# Fitting a nanobody to a surface-adhesin protein E-like domain

Burying a hydrophobic side chain is favorable, but burying a polar group is costly unless it finds a new hydrogen-bond partner. A site that mixes greasy side chains, lysines and exposed backbone asks a binder to manage both at once. Our target, a surface-adhesin protein E-like domain-containing protein from Gemmatimonadota, poses this problem. Every structure and binding effect here comes from computation, and none has been measured.

Target: MKASMLVVIGSVLLASPAAAQKLVEIGKTSVGTPVFLEANSVRRANGITTATVRVRLQPPLKHALGDLRSSRTIAMVDCAKQTVATKESWYYLDDAGKKVGMHKEVKIPGFGPSFKGSLADVAMRHLCATPQPR

Starting nanobody: QVQLVETGGGLVQAGGSLRLSCATSGFTFRTIGMGWYRQAPGKERELVASITSGGSTNYADSVKGRFTISRDNAKNTISLEMNSLKPDDTAVYYCNIDLRGDTVLYNWGQGTQVTVSS

This is the structural model for those sequences.
Amino acid sequence: MKASMLVVIGSVLLASPAAAQKLVEIGKTSVGTPVFLEANSVRRANGITTATVRVRLQPPLKHALGDLRSSRTIAMVDCAKQTVATKESWYYLDDAGKKVGMHKEVKIPGFGPSFKGSLADVAMRHLCATPQPR
Amino acid sequence: QVQLVETGGGLVQAGGSLRLSCATSGFTFRTIGMGWYRQAPGKERELVASITSGGSTNYADSVKGRFTISRDNAKNTISLEMNSLKPDDTAVYYCNIDLRGDTVLYNWGQGTQVTVSS
Repeated sequence: MKASMLVVIGSVLLASPAAAQKLVEIGKTSVGTPVFLEANSVRRANGITTATVRVRLQPPLKHALGDLRSSRTIAMVDCAKQTVATKESWYYLDDAGKKVGMHKEVKIPGFGPSFKGSLADVAMRHLCATPQPR
Repeated sequence: QVQLVETGGGLVQAGGSLRLSCATSGFTFRTIGMGWYRQAPGKERELVASITSGGSTNYADSVKGRFTISRDNAKNTISLEMNSLKPDDTAVYYCNIDLRGDTVLYNWGQGTQVTVSS
């Protein structure tokens, strides 16, 4: 029941914007984009590590509501198989993540390999290098 | 909900042709670059073709001149026309967003099997 809790999971994160999230830079993509981890977001259960990462999109992605300038993603990583999936993503119209331009969730995450230097690769390499608490 | 569904695979003799299709949903298709990937048994998954939101294409050297990627923004689909197929093209083919950048929509469908017999 740890951290699986509604206390830590999406409702708390969505309902408590006033609480500061500690962001830790965990690497850069192959094009030099820094990848940040929300430090308190890491959960490990059933062989899957789940964590939330943020990036500033440079260049911004064109979108109907305006340019998407940053993103926040709940990534799922299987370190044994070296595969990654996305559970949920937000793309924001601002660098600070205040105005949602696009929100997507995936009911059945499709795990597969990451590519070297991608956002998912940076996240997986960091999350799989960290000792798993027991 | 983000979904990627590949269809159009099958068994074909060398020199033959197939057209793969990828139905997408759950994201704004026309603003995002897309790609076709393939994975043969025991090998890493590789990008074979990509297409930007503006329609610019890129191909792996092994498929240039034989494969054509296209997109239909009205139907939220991408396609891969494969001509002059070789046994080395045998693989499971997957569509996805273009994964070489900062994009965070990172999910795989089940793929579609292409088998090229000699």

Residues are numbered sequentially along each chain, without an antibody numbering scheme. Each mutant is compared with the parent, the best design so far, and all swaps are in the binder.

At the start, the nanobody's CDR1 loop lies near target K62 and K104, while CDR3 reaches target T33, T86, Y91 and F115. Framework residues Y37, R45 and W108 cover the target loop from G110 to F115.

1. V104I with L105R, both in CDR3, gives a predicted loss. In the parent, V104 rests on target Y91, and L105 only grazes target T86 and Y91. The mutant has no reliable pose, so we cannot tell whether the extra bulk or the new charge is responsible.

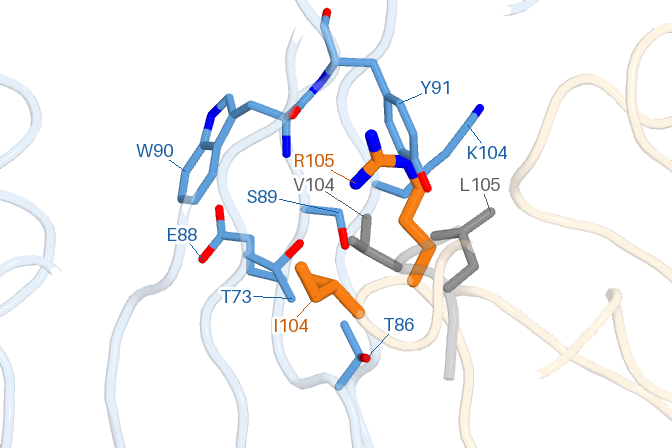
L105R and V104I overlaid on the parent's pose near target T86, Y91 and K104, with old side chains gray, new ones orange and target residues blue. Only one of the repeated predictions is pictured each time, with dashes for its possible hydrogen bonds; the text goes by what most predictions agree on, which may be fewer bonds.

2. I32F with V104F gives a predicted gain and becomes the parent. In CDR1, I32 had no consistent contact, whereas F32 lies against target Y91 and M102. F104 reaches target V53, T73, A75, L119 and A120, and its backbone hydrogen-bonds to target T86 and Y91. Both rings plausibly bury nonpolar surface that the smaller residues missed, though their contributions cannot be separated.

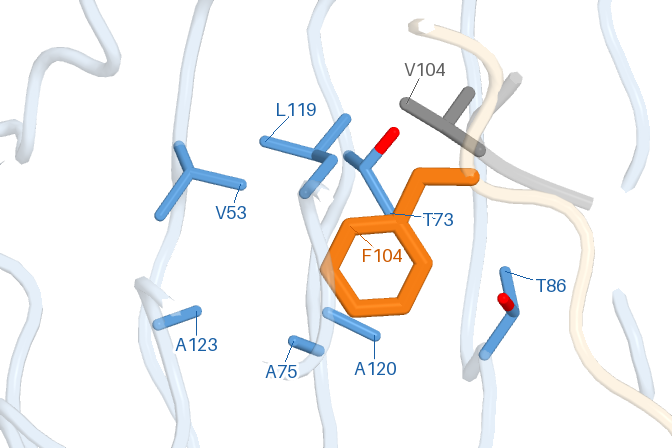
V104F among target V53, T73, A75, L119 and A120.

3. F32Q, G101A, D102K and T103W together bring a large predicted loss. The model cannot place this mutant confidently. It gives up the F32 ring and reverses the charge of D102, which hydrogen-bonded to target T29 and T33; either could matter.

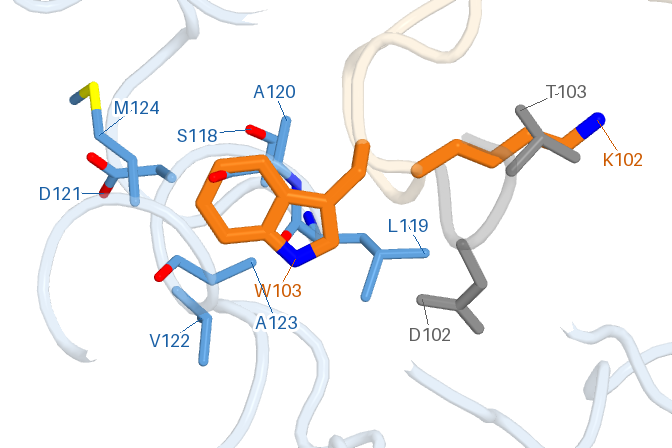
T103W and D102K overlaid on the parent's pose near target S118, L119 and D121.

4. For T28M, D102L, F104W and N107L, the predicted loss is large. Leucine cannot make the side-chain hydrogen bonds of D102, and tryptophan may be too big for the space F104 fills. With no dependable pose, these remain guesses.

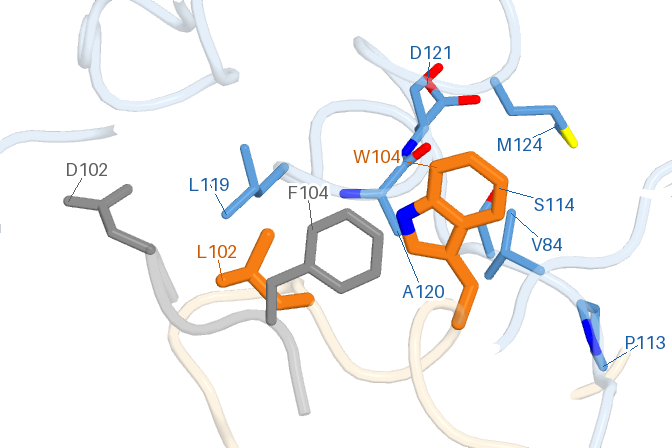
F104W and D102L overlaid on the parent's pose near target V84, L119 and A120.

5. D102E, T103P, Y106R and N107D also produce a large predicted loss. Parent Y106 sits against target V84, S114 and A120, and its backbone pairs with target T86. New charges and a proline could disturb this stretch of CDR3, but the mutant's placement is too uncertain to show how.

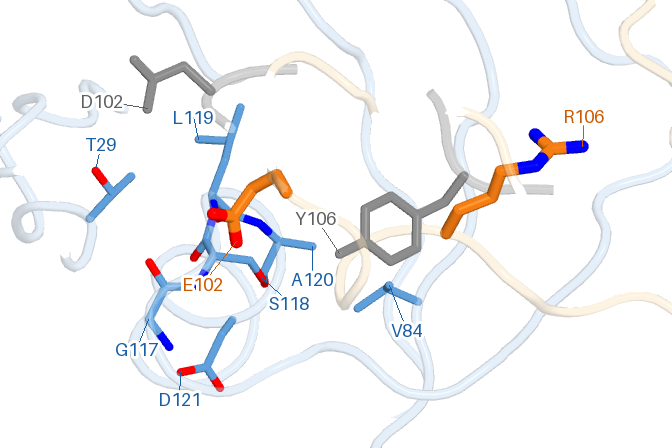
Y106R and D102E overlaid on the parent's pose near target T29, V84 and D121.

6. Y106G alone causes a large predicted loss. No trustworthy pose remains. Glycine removes the ring that touched target V84, S114 and A120 and loosens the backbone, so this parent appears to rely on the tyrosine for packing or loop shape.

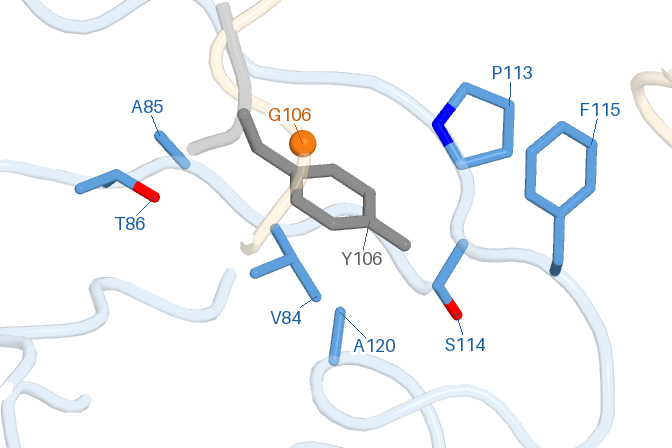
Y106G beside target V84, T86, S114 and A120.

7. G26N, F27L, T31D and Y106W yield a predicted loss. In the parent, F27 leans on target K104 and T31 on target L61. The swaps shrink the former, charge the latter and enlarge the ring at 106, but without a credible pose no cause stands out.

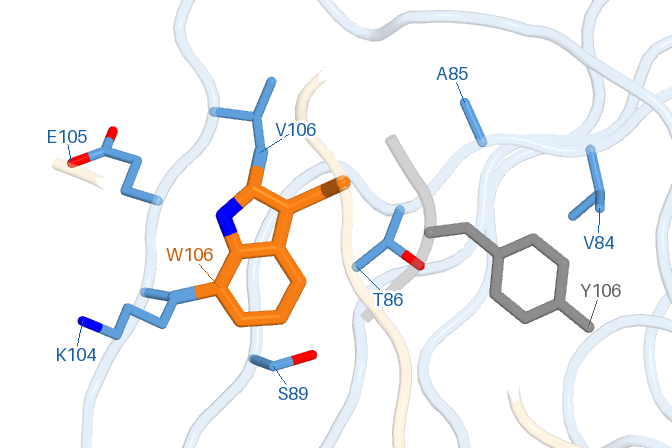
Y106W near target V84, T86 and K104.

8. Combining L99M, L105H, Y106S and N107M gives a large predicted loss. L99 had rested on target F115, and N107 on target V106. The mutant's pose is unresolved; losing the Y106 ring is one possible cause, as in mutant 6.

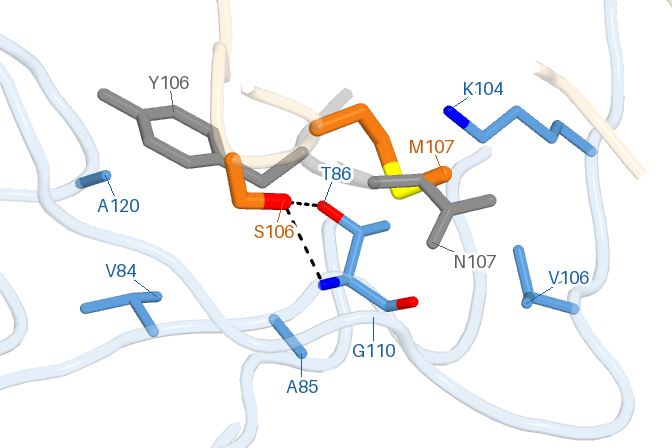
Y106S and N107M near target V84, T86 and V106.

9. G26L, F27L, T28S and Y106R amount to a predicted loss. The swaps trim the CDR1 residues touching target K104 and H63, and bring a charge to a position facing target V84 and A120. Again, the complex is too uncertain to interpret.

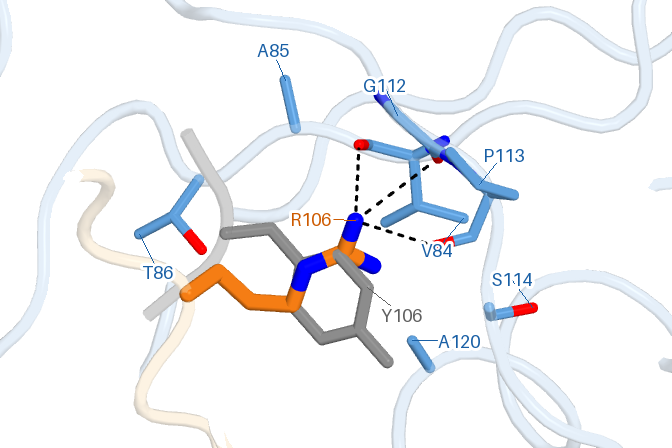
Y106R near target V84, S114 and A120.

10. N107R by itself is a large predicted loss. The compact asparagine sat against target V106, and the mutant lacks a reliable pose. A long, charged side chain probably fits poorly at this end of CDR3.

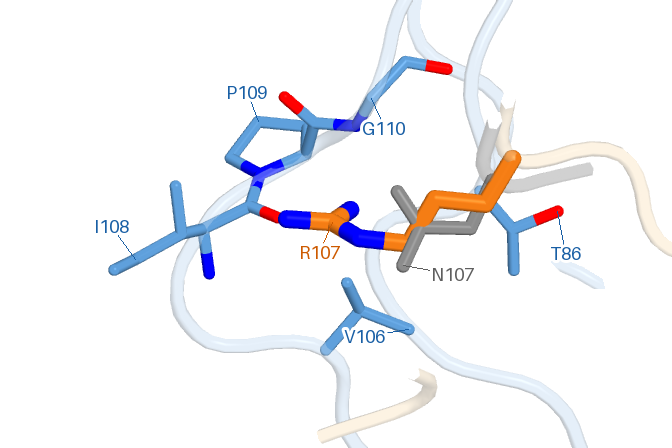
N107R overlaid on the parent's pose near target T86, V106 and G110.

11. With F32M, L99N, D102F and Y106F, we see a large predicted loss. Position 106 keeps a ring, but the F32 ring, the leucine against target F115 and the D102 carboxylate all go. The model offers no firm placement to distinguish their effects.

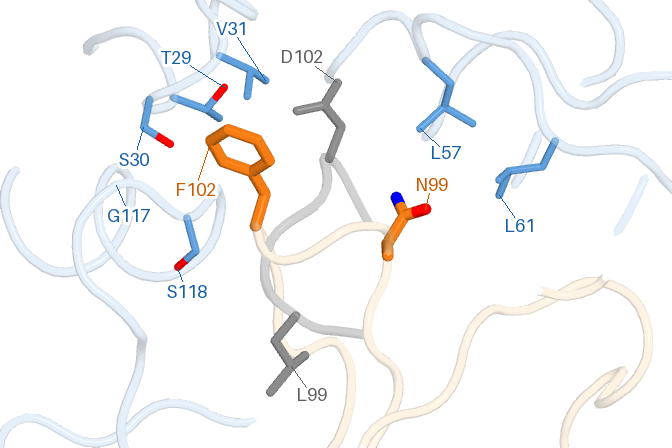
D102F and L99N overlaid on the parent's pose near target T29, V31 and S118.

12. G26Y alone delivers a large predicted gain and is carried forward. Glycine only brushed target K104, whereas tyrosine lies against it. An aromatic face suits lysine's hydrocarbon stem and positive tip, which may explain the benefit. The effect also spreads: binder F104 trades target V53 and T73 for L57, L61 and Y91, and binder Q1 leaves target K107.

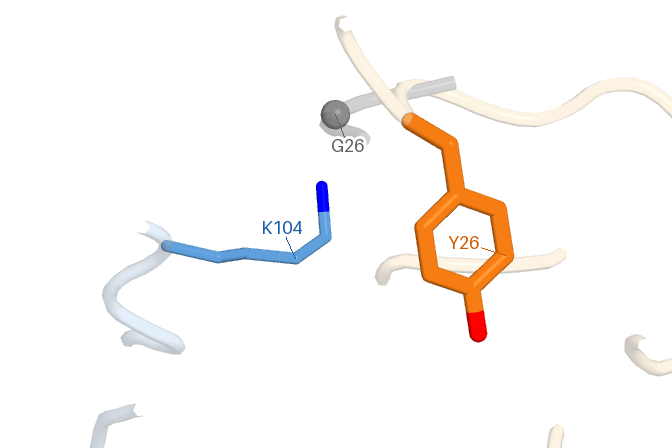
G26Y beside target K104.

13. Y26F, F27W, T31F and N107H lead to a large predicted loss. F26 still meets target K104, but W27 loses the contact F27 had with target M102, and F31 moves from target L61 to H63. H107 keeps target V106 yet lacks the hydrogen bonds that N107 makes in this parent to the backbone of target T86 and G110. Larger rings seem a poor exchange for those interactions.

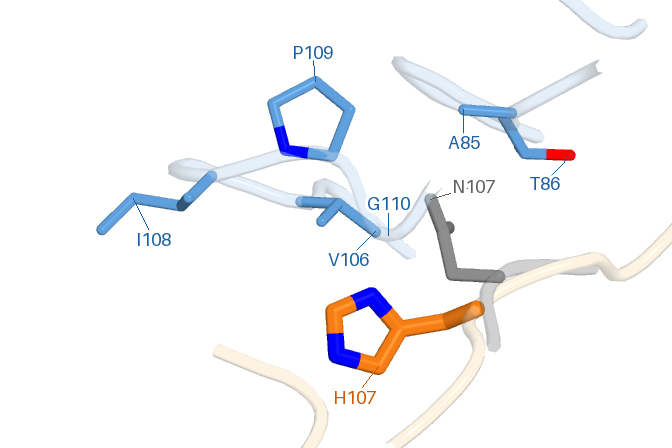
N107H near target T86, V106 and G110.

14. S53L, G101S, T103V and Y106G give a predicted gain, making this the new parent. The pose shifts. S101 pairs backbone to backbone with target L119, binder R100 hydrogen-bonds to the backbone of target P59, and binder T31 reaches target M102. V103 and G106 touch the target only lightly, and L53 in CDR2 makes no lasting contact. Compare mutant 6: the cost of Y106G apparently depends on the surrounding residues and the pose.

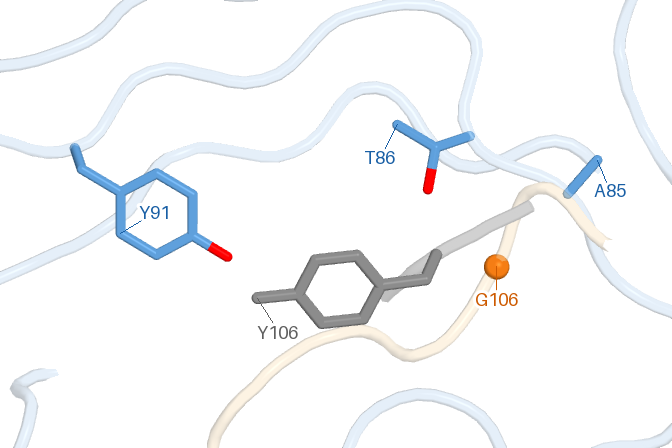
Y106G near target A85, T86 and Y91.

15. T31N, F32R, S101Q and F104V result in a large predicted loss. Q101 keeps the backbone bond to target L119 and adds contacts with target V31 and S118. However, N31 and R32 lose their predecessors' hold on target L61, H63, Y91 and M102, while V104 no longer reaches target A75, V84 or A120. The lost packing likely outweighs the additions.

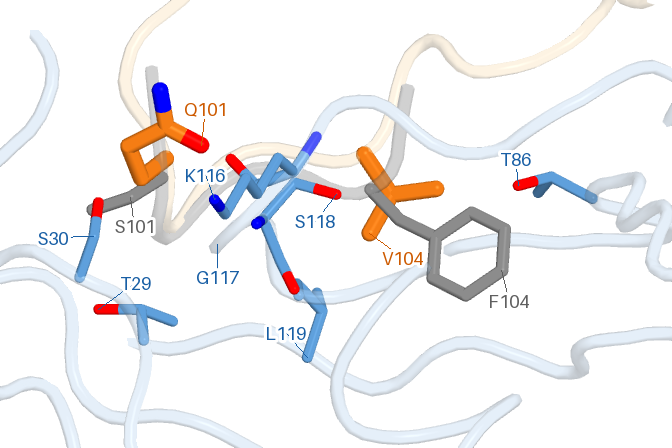
F104V and S101Q near target T86, S118 and L119.

16. From F27G, F32D, L99Y and G106R comes a large predicted loss. G27 and D32 both let go of target M102, and D32 also leaves target L61 and Y91. Y99 retains target F115, but R106 puts a positive charge near target K104. Lost burial and repulsion may both contribute.

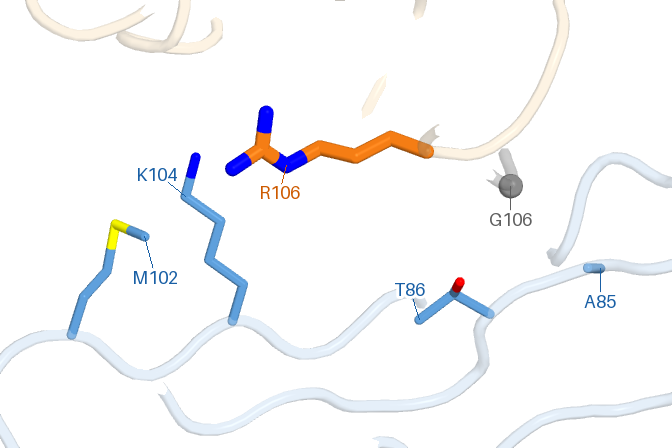
G106R near target T86, M102 and K104.

17. Y26G, F27D, D98E and L99P produce a predicted gain and are kept. Y26 had already lost its contact in this parent, so removing it may cost little. D27 still touches target M102 and adds a hydrogen bond to target H63, a suitable partner for a carboxylate. Neither E98 nor P99 holds a contact, but binder L105 takes over target F115 from L99. No swap can be credited individually.

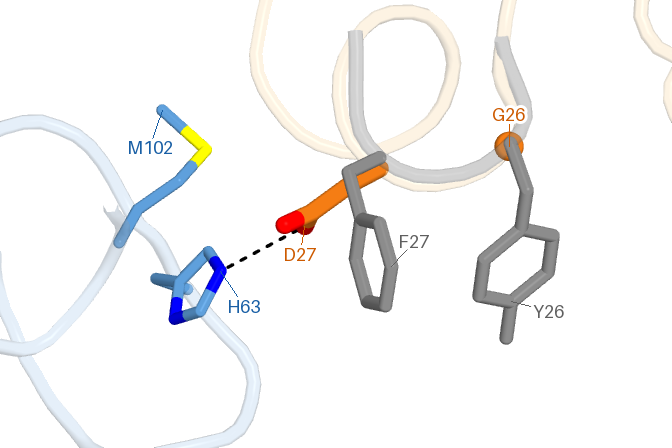
F27D and Y26G near target H63 and M102.

Mutant 17 is the best design overall, with a confidently modelled interface and a large predicted gain over the start. It carries F27D, I32F, S53L, D98E, L99P, G101S, T103V, V104F and Y106G.

Final nanobody: QVQLVETGGGLVQAGGSLRLSCATSGDTFRTFGMGWYRQAPGKERELVASITLGGSTNYADSVKGRFTISRDNAKNTISLEMNSLKPDDTAVYYCNIEPRSDVFLGNWGQGTQVTVSS

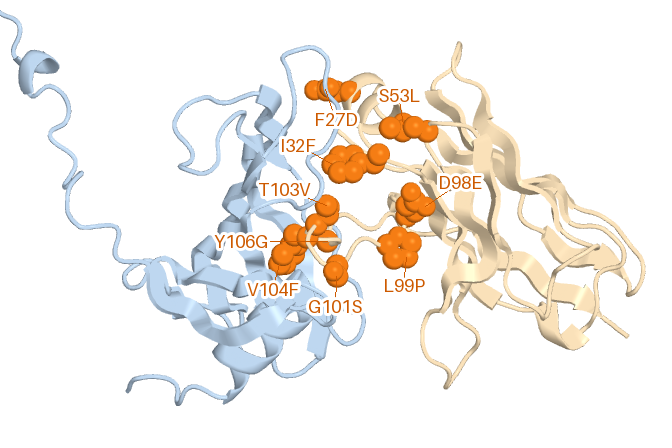
The final complex, with the target pale blue, the binder pale orange and side chains that differ from the start as orange spheres.

What does this target want? The predictions favor phenylalanine at two binder positions: 32, against target L61, Y91 and M102, and 104, among target T73, A75, V84, L119 and A120. Binder T31 adds packing beside F32. Binder Y37, L105 and W108 cover target F115, and R45 rests on target P113.

Around this nonpolar core, the predictions favor well-placed hydrogen bonds. Binder D27 and T28 engage target H63 and K104, while R100 and D102 bond to the backbone of target P59 and Q58. Binder S101, G106 and W108 pair their backbones with target L119, T86 and G110.

The predictions disfavor arginine at binder 107. They also argue against arginine at 106 and against replacing F32, D102 or F104, although that evidence comes from combined swaps. Tyrosine at 26 or 106 is favored only in some backgrounds, so judge each side chain in the pose it occupies.